# Side-chain changes in a minibinder against an ACB domain-containing protein

The target is an ACB domain-containing protein.

Target sequence: MQFDKAAGDVKKLKSLPSDSDLLELYALFKQATVGDSDPSKAPGFLDLKGKAKFEAWTKKKGLSKEDAQKAYIAKVEQLIASIGLQ

Starting binder sequence: SEEHRMLLENGAKLFVFMAEDMARELTKKVKSPEEKYRIIHRYVRDESPEFGSTSEGEIEQVARLLLKEVQ

Computed backbone of the complex, before any changes:
């Protein structure tokens, strides 16, 4: 499966993934497209959703863009198996 | 159909979740809602193939939702 196809397929899941699955998809997508997070751009103290996203992305630090793409594809395949496509 | 509309809404919500932090970053020094929208729309259009979206209607829907999130 190609990275672009995986990103398209995730929009066709029968239901929206859980919050934890959404955070994992976000973190891998950012690592795959941007690379390592920048600590100087961490969200403000009171932005709890932004903080959760940044922390999830930061946990992927050091993963190459290519390996992050592979992990993103694998995560999408897992969600297709568990949730189903329409 | 209603199922098709619901599927599009879920896809848009996912895109918004994935993109809202970048939309906020790109627009944080911009005050005008009209200028924010132009910046967000360009970003969504540039990223929409990676998210499987190819229609202008889907791009505009996501851009409007993102504008609400960053205001």
């Amino acid at each position: 499966m190609q990275f672009d196809k995986a990103a398209g397929d995730v929009k066709k899941l029968k239901s929206l993934p859980s919050d934890s699955d959404l955070l994992e998809l976000y973190a891998l997508f950012k690592q795959a497209t941007v690379g390592d997070s920048d600590p100087s751009k961490a969200p403000g103290f009171l932005d709890l959703k932004g903080k959760a996203k940044f922390e999830a992305w930061t946990k992927k630090k050091g993963l190459s863009k290519e390996d992050a793409q592979k992990a993103y594809i694998a995560k999408v395949e897992q969600l297709i198996a568990s949730i189903g496509l329409q | 159909s209603e199922e098709h509309r619901m599927l599009l809404e879920n896809g848009a919500k996912l895109f918004v979740f994935m993109a809202e932090d970048m939309a906020r970053e790109l627009t944080k020094k911009v005050k005008s809602p009209e200028e924010k929208y132009r910046i967000i729309h360009r970003y969504v259009r540039d990223e929409s193939p990676e998210f499987g979206s190819t229609s202008e209607g889907e791009i505009e829907q996501v851009a409007r939702l993102l504008l609400k999130e960053v205001q």

Nothing here is measured at the bench: all structures and effects on binding are computed predictions.

## 1. F15L

F15, on the binder's first helix, makes no steady contact with the target. The predicted verdict on F15L is a gain.

L15 rests against target K11. Elsewhere, binder E50 reaches target F29, and binder S53 gains a backbone hydrogen bond to K11. The smaller leucine may let this region settle more comfortably around the lysine. The change carries forward.

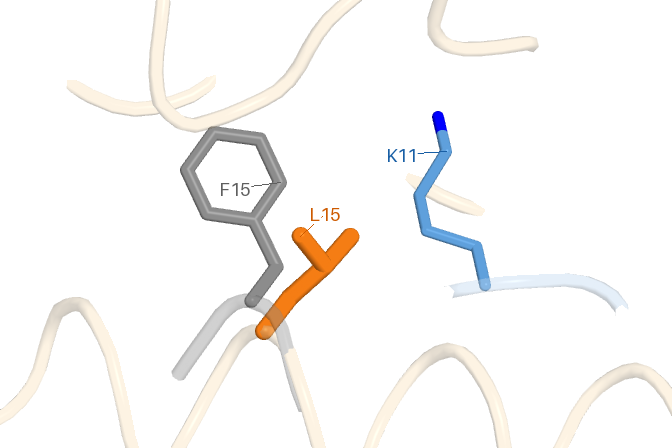
F15L beside target K11, with the old side chain gray, the new one orange and the target blue. In every panel, a dashed line is a polar contact in that particular model; only those that persist from model to model count as bonds in the text.

## 2. E20F + D21S

On the first helix, binder E20 forms salt bridges with target K49 and K53, while binder D21 pairs with K53 and both touches and hydrogen-bonds to target Y26. Following E20F + D21S, the binder is expected to bind far less tightly than the best design so far.

No reliable bound arrangement emerges. Removing both negative charges beside the lysines is the likely cause, though neither change can be singled out.

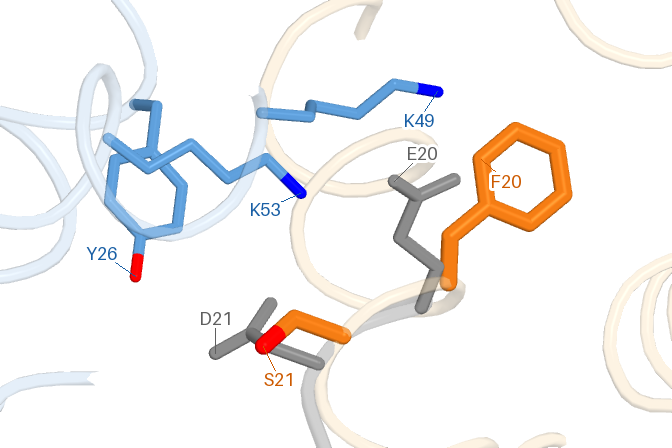
E20F + D21S overlaid on the earlier pose, with target Y26, K49 and K53.

## 3. S53G

Binder S53, in a loop, makes a backbone hydrogen bond to target K11. Predicted binding after S53G is about the same.

Glycine keeps that bond, which suggests the serine side chain is dispensable, although binder E50 loses contact with target F29. Design 1 remains the best design so far.

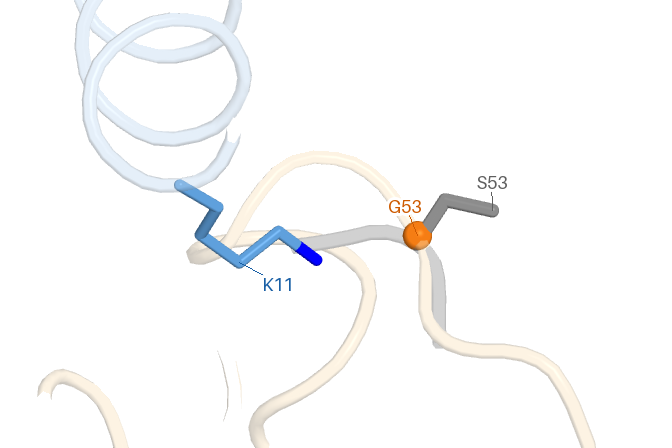
S53G beside target K11.

## 4. D21F + E50D

Binder D21 engages target Y26 and K53, and E50, on the binder's second helix, lies against target F29. The computed verdict on D21F + E50D is a large loss.

The binder cannot be placed with confidence. Phenylalanine adds bulk and offers neither of D21's polar bonds, while the shorter D50 might fall short of F29. Either could contribute, and both are dropped.

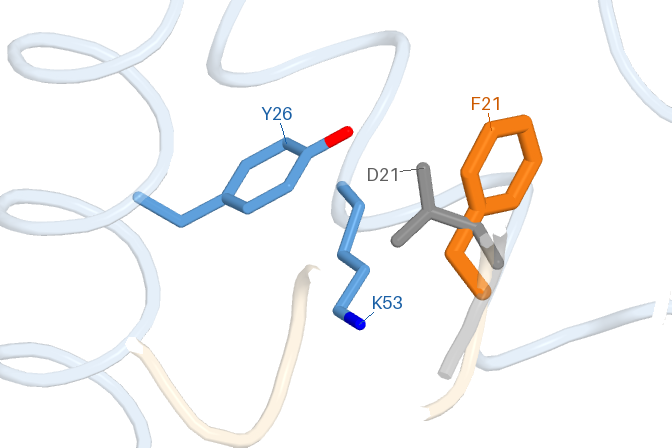
D21F overlaid on the earlier pose, with target Y26 and K53.

## 5. L15F + E69Q

Binder L15 contacts target K11, and E69, on the binder's third helix, grazes target K49. Following L15F + E69Q, the binder is predicted to hold the target less tightly.

F15 still meets K11, but Q69 has no steady partner. Binder F17 gains target K49, while binder L14, D21 and S53 lose their links to target L22, K53 and K11, respectively. Design 1 makes the returning phenylalanine a suspect, though the lost charge may also matter. Neither change is kept.

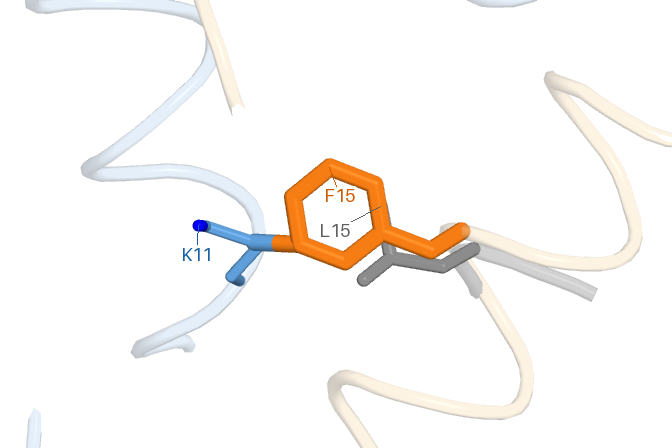
L15F beside target K11.

## 6. F17I

Binder F17, on the first helix, nestles among target L22, L23, Y26 and K53, with a backbone hydrogen bond to that lysine. Modelled binding after F17I is far weaker.

The complex is too uncertain to assign contacts. Isoleucine is smaller and branches near the backbone, so it probably cannot cover the surface that the flat ring does. F17 stays.

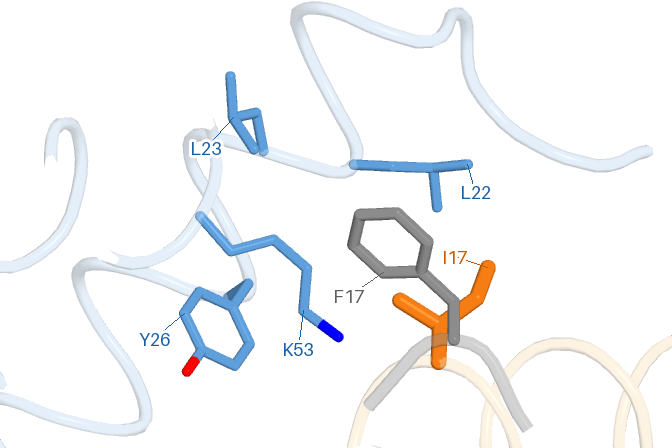
F17I among target L22, L23, Y26 and K53.

## 7. M18S + S53Q

Binder M18, on the first helix, presses against target L25, Y26 and F29, and binder S53 has its backbone bond to target K11. For M18S + S53Q, the prediction is a large loss.

No dependable pose results, and the pair is dropped. Small, polar serine would plausibly leave the hydrophobic patch uncovered, but a cost from glutamine in the loop cannot be excluded.

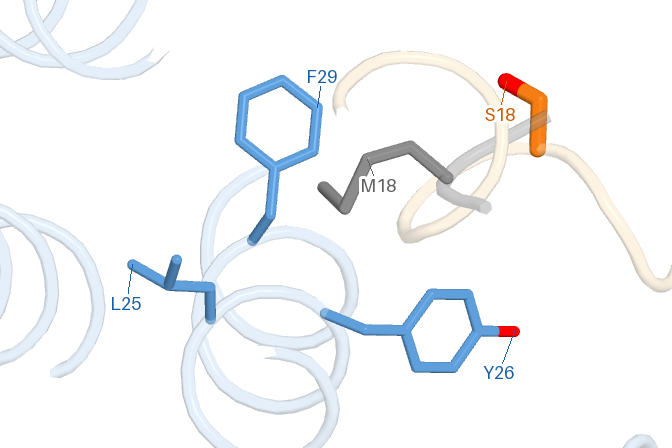
M18S overlaid on the earlier pose, with target L25, Y26 and F29.

## 8. L7K + L14K

Binder L7, in a loop, touches target K12 and Q86, while binder L14, on the first helix, sits against target V10 and L22. Following L7K + L14K, much looser binding is expected.

The binder's placement becomes uncertain. Burying a charge beside valine and leucine is usually costly, and binder K7 might also repel target K12. Both leucines stay.

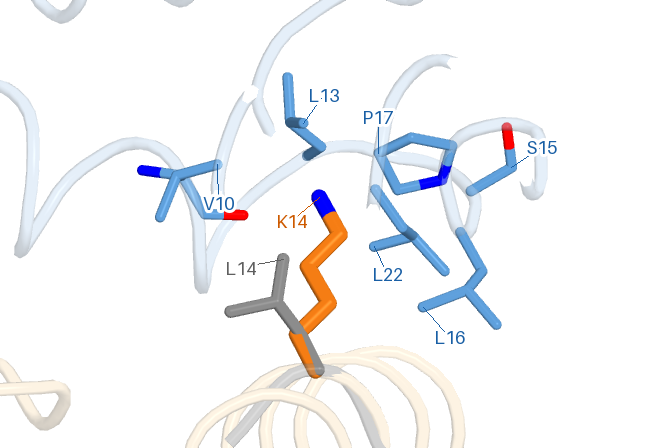
L14K overlaid on the earlier pose, with target residues including V10, L16, P17 and L22.

## 9. N10D

Binder N10, early in the first helix, only brushes the target loop at K14, S15 and L16. Predicted binding after N10D is stronger.

D10 settles against S15 and L16 and hydrogen-bonds to the L16 backbone. Binder L7 trades target K12 and Q86 for K11, binder L8 picks up Q86, and binder F17 reaches target K49. A carboxylate readily accepts backbone hydrogen bonds, which may anchor the helix in this setting. This becomes the best design so far.

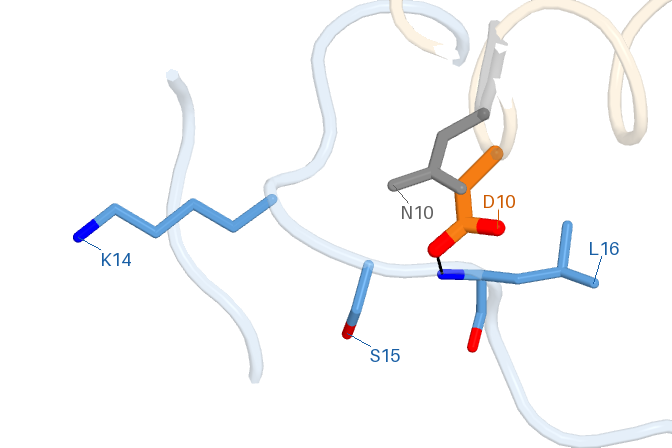
N10D beside target K14, S15 and L16.

## 10. L15Q + T54I

Binder L15 leans on target K11, which the binder's loop residue T54 only skims. The modelled verdict on L15Q + T54I is a loss.

Both new residues keep similar contacts. However, binder D10 loses target S15, binder L8 loses target Q86, and binder L7 shifts from target K11 to K14 and Q86. Polar glutamine may suit the lysine's hydrocarbon stem less well, but its effect is not isolated. Neither change carries forward.

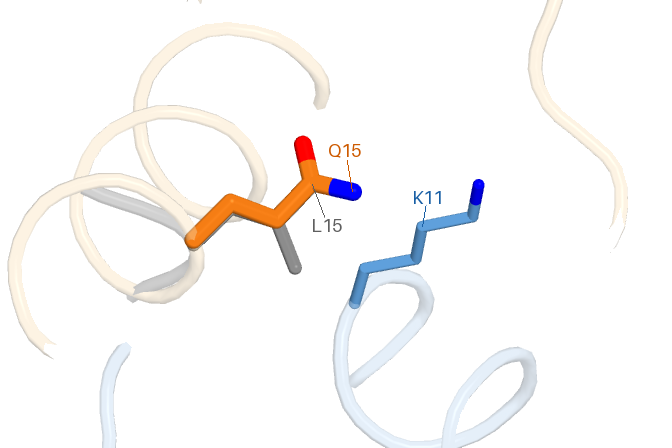
L15Q beside target K11.

## 11. F17L

Binder F17 now contacts target L22, L23, Y26, K49 and K53. Following F17L, the binder is predicted to bind far less tightly.

There is no trustworthy pose to inspect. Leucine lacks isoleucine's early branch yet also fares badly, which points to the ring's size and shape as the missing features. F17 is retained.

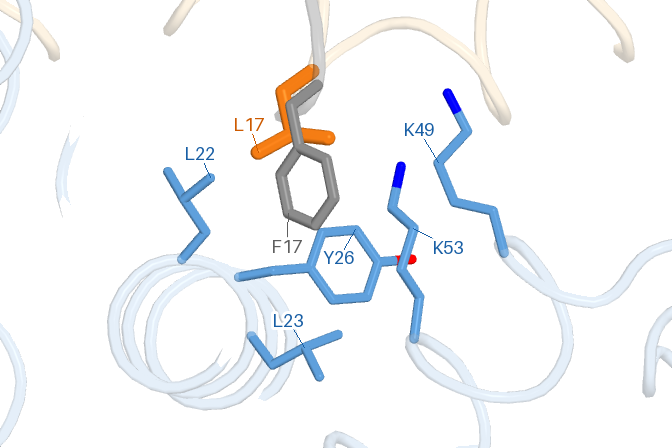
F17L overlaid on the earlier pose, with target L22, L23, Y26, K49 and K53.

## 12. L8P

Binder L8, in the loop before the first helix, touches target Q86. Computed binding after L8P is essentially unchanged.

P8 keeps that contact, though a salt bridge from binder E69 to target K49 disappears. The loop probably accommodates proline because it needs no helical hydrogen bond here. Design 9 remains the best design so far.

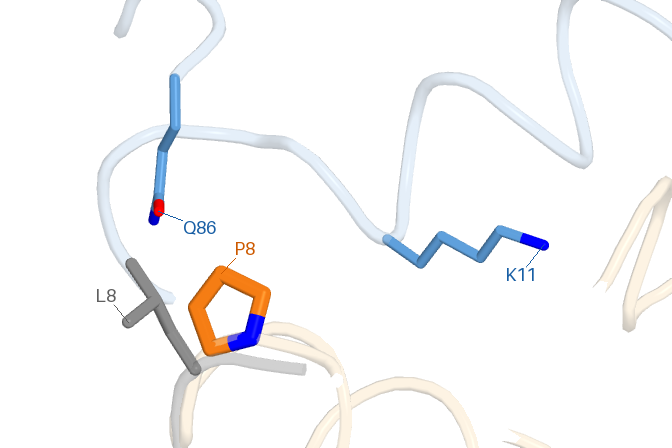
L8P with target K11 and Q86.

## 13. L14I

Binder L14 lies against target V10, P17 and L22. The predicted verdict on L14I is roughly neutral.

I14 keeps those partners and adds target L16, without a clear benefit. This site seems to accept either shape of a medium-sized hydrophobic side chain. L14 stays.

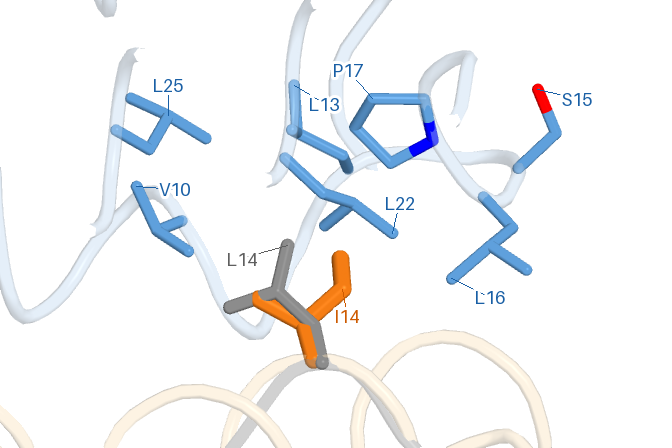
L14I among target residues including V10, L16, P17 and L22.

## 14. M18H + E20Q

Binder M18 covers target L25, Y26 and F29, and binder E20 pairs with target K49 and K53. Following M18H + E20Q, a far weaker hold is expected.

No convincing complex is modelled, and the pair is dropped. Histidine is more polar and less pliable than methionine, and neutral glutamine cannot form salt bridges. Either difference could explain the loss.

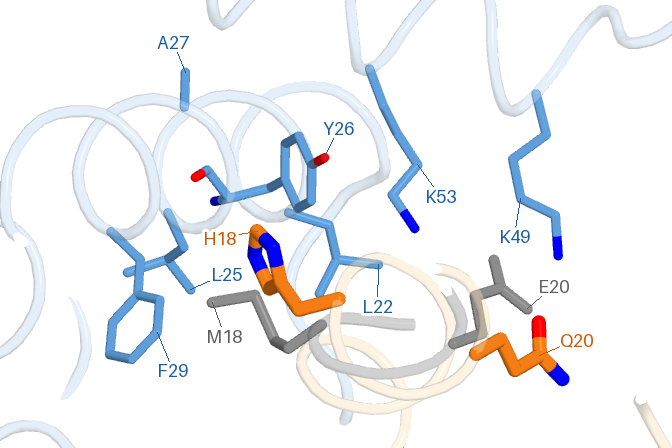
M18H + E20Q overlaid on the earlier pose, with target residues including L25, Y26, F29, K49 and K53.

## 15. F17M + V70L

Binder F17 sits among target L22, L23, Y26, K49 and K53, whereas V70, on the binder's third helix, has no steady target contact. Predicted binding after F17M + V70L is far weaker.

The pose is again unresolved. Designs 6 and 11 make loss of the ring the likelier cause, although V70L could disturb the binder's own packing. Neither change is kept.

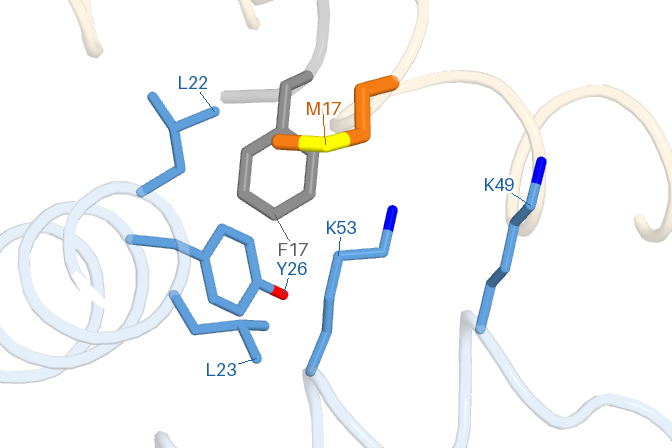
F17M among target L22, L23, Y26, K49 and K53.

## 16. M22D + S53G

Binder M22, on the first helix, just reaches target K30, and binder S53 makes its backbone bond to target K11. The computed verdict on M22D + S53G is a gain.

D22 forms a salt bridge with K30, while G53 only grazes K11. Because S53G alone is about neutral in design 3, the new charge pair is the likelier source of the gain. Both changes carry forward.

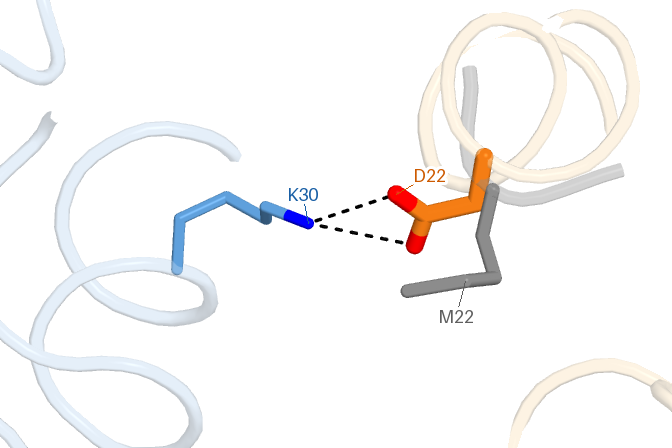
M22D beside target K30.

## 17. D10N + T54L

Binder D10 contacts target S15 and L16 and bonds to the L16 backbone, while binder T54 now has no steady target contact. Following D10N + T54L, the binder is predicted to bind more tightly.

N10 still lies against S15 and L16 but hydrogen-bonds to the backbone of target K14. L54 only brushes target K11, yet binder G53 regains a backbone bond to it, and binder E50 reaches target T33. Since design 9 favors aspartate at position 10, leucine may be helping by repositioning its loop, or asparagine may fit better in this background. The contacts do not settle which. Both changes are kept.

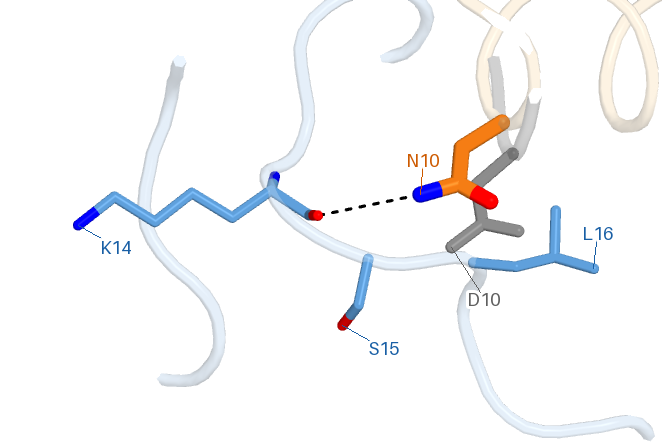
D10N beside target K14, S15 and L16.

## The resulting binder

Design 17 is the best overall, with far stronger predicted binding than the start. It carries F15L + M22D + S53G + T54L, with position 10 back at asparagine.

Final binder sequence: SEEHRMLLENGAKLLVFMAEDDARELTKKVKSPEEKYRIIHRYVRDESPEFGGLSEGEIEQVARLLLKEVQ

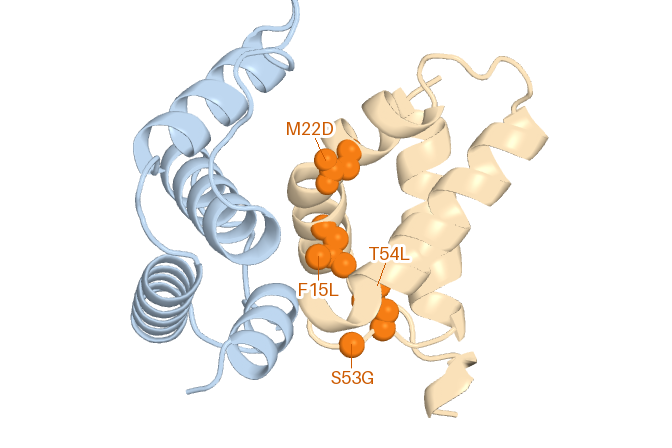
The final complex, with the target pale blue, the binder pale orange and side chains that differ from the start as orange spheres.

## What this target wants from a binder

The predictions favor a first helix with a hydrophobic face. Binder F17 is the clearest requirement, with its ring against target L22, Y26, K49 and K53. Binder position 14 accepts leucine or isoleucine, and position 15 prefers leucine to phenylalanine beside target K11. Binder M18 covers target L25, Y26 and F29, though the evidence for its importance comes only from paired changes.

Beside that face, the favored designs place acidic residues opposite target lysines: binder E20 with K49 and K53, D21 with K53, and D22 with K30. D21 also hydrogen-bonds to target Y26. At binder position 10, either asparagine or aspartate can bond to the target loop's backbone. Binder E50 and F51 add packing on target F29, while F51 and G53 make backbone bonds to target K11.

The binder's loops tolerate some variation, such as proline at 8 or glycine at 53. The predictions argue against replacing the F17 ring with an aliphatic side chain and, with the caution that paired changes require, against putting polar or charged residues at binder positions 14 and 18 or removing the negative charges at 20 and 21.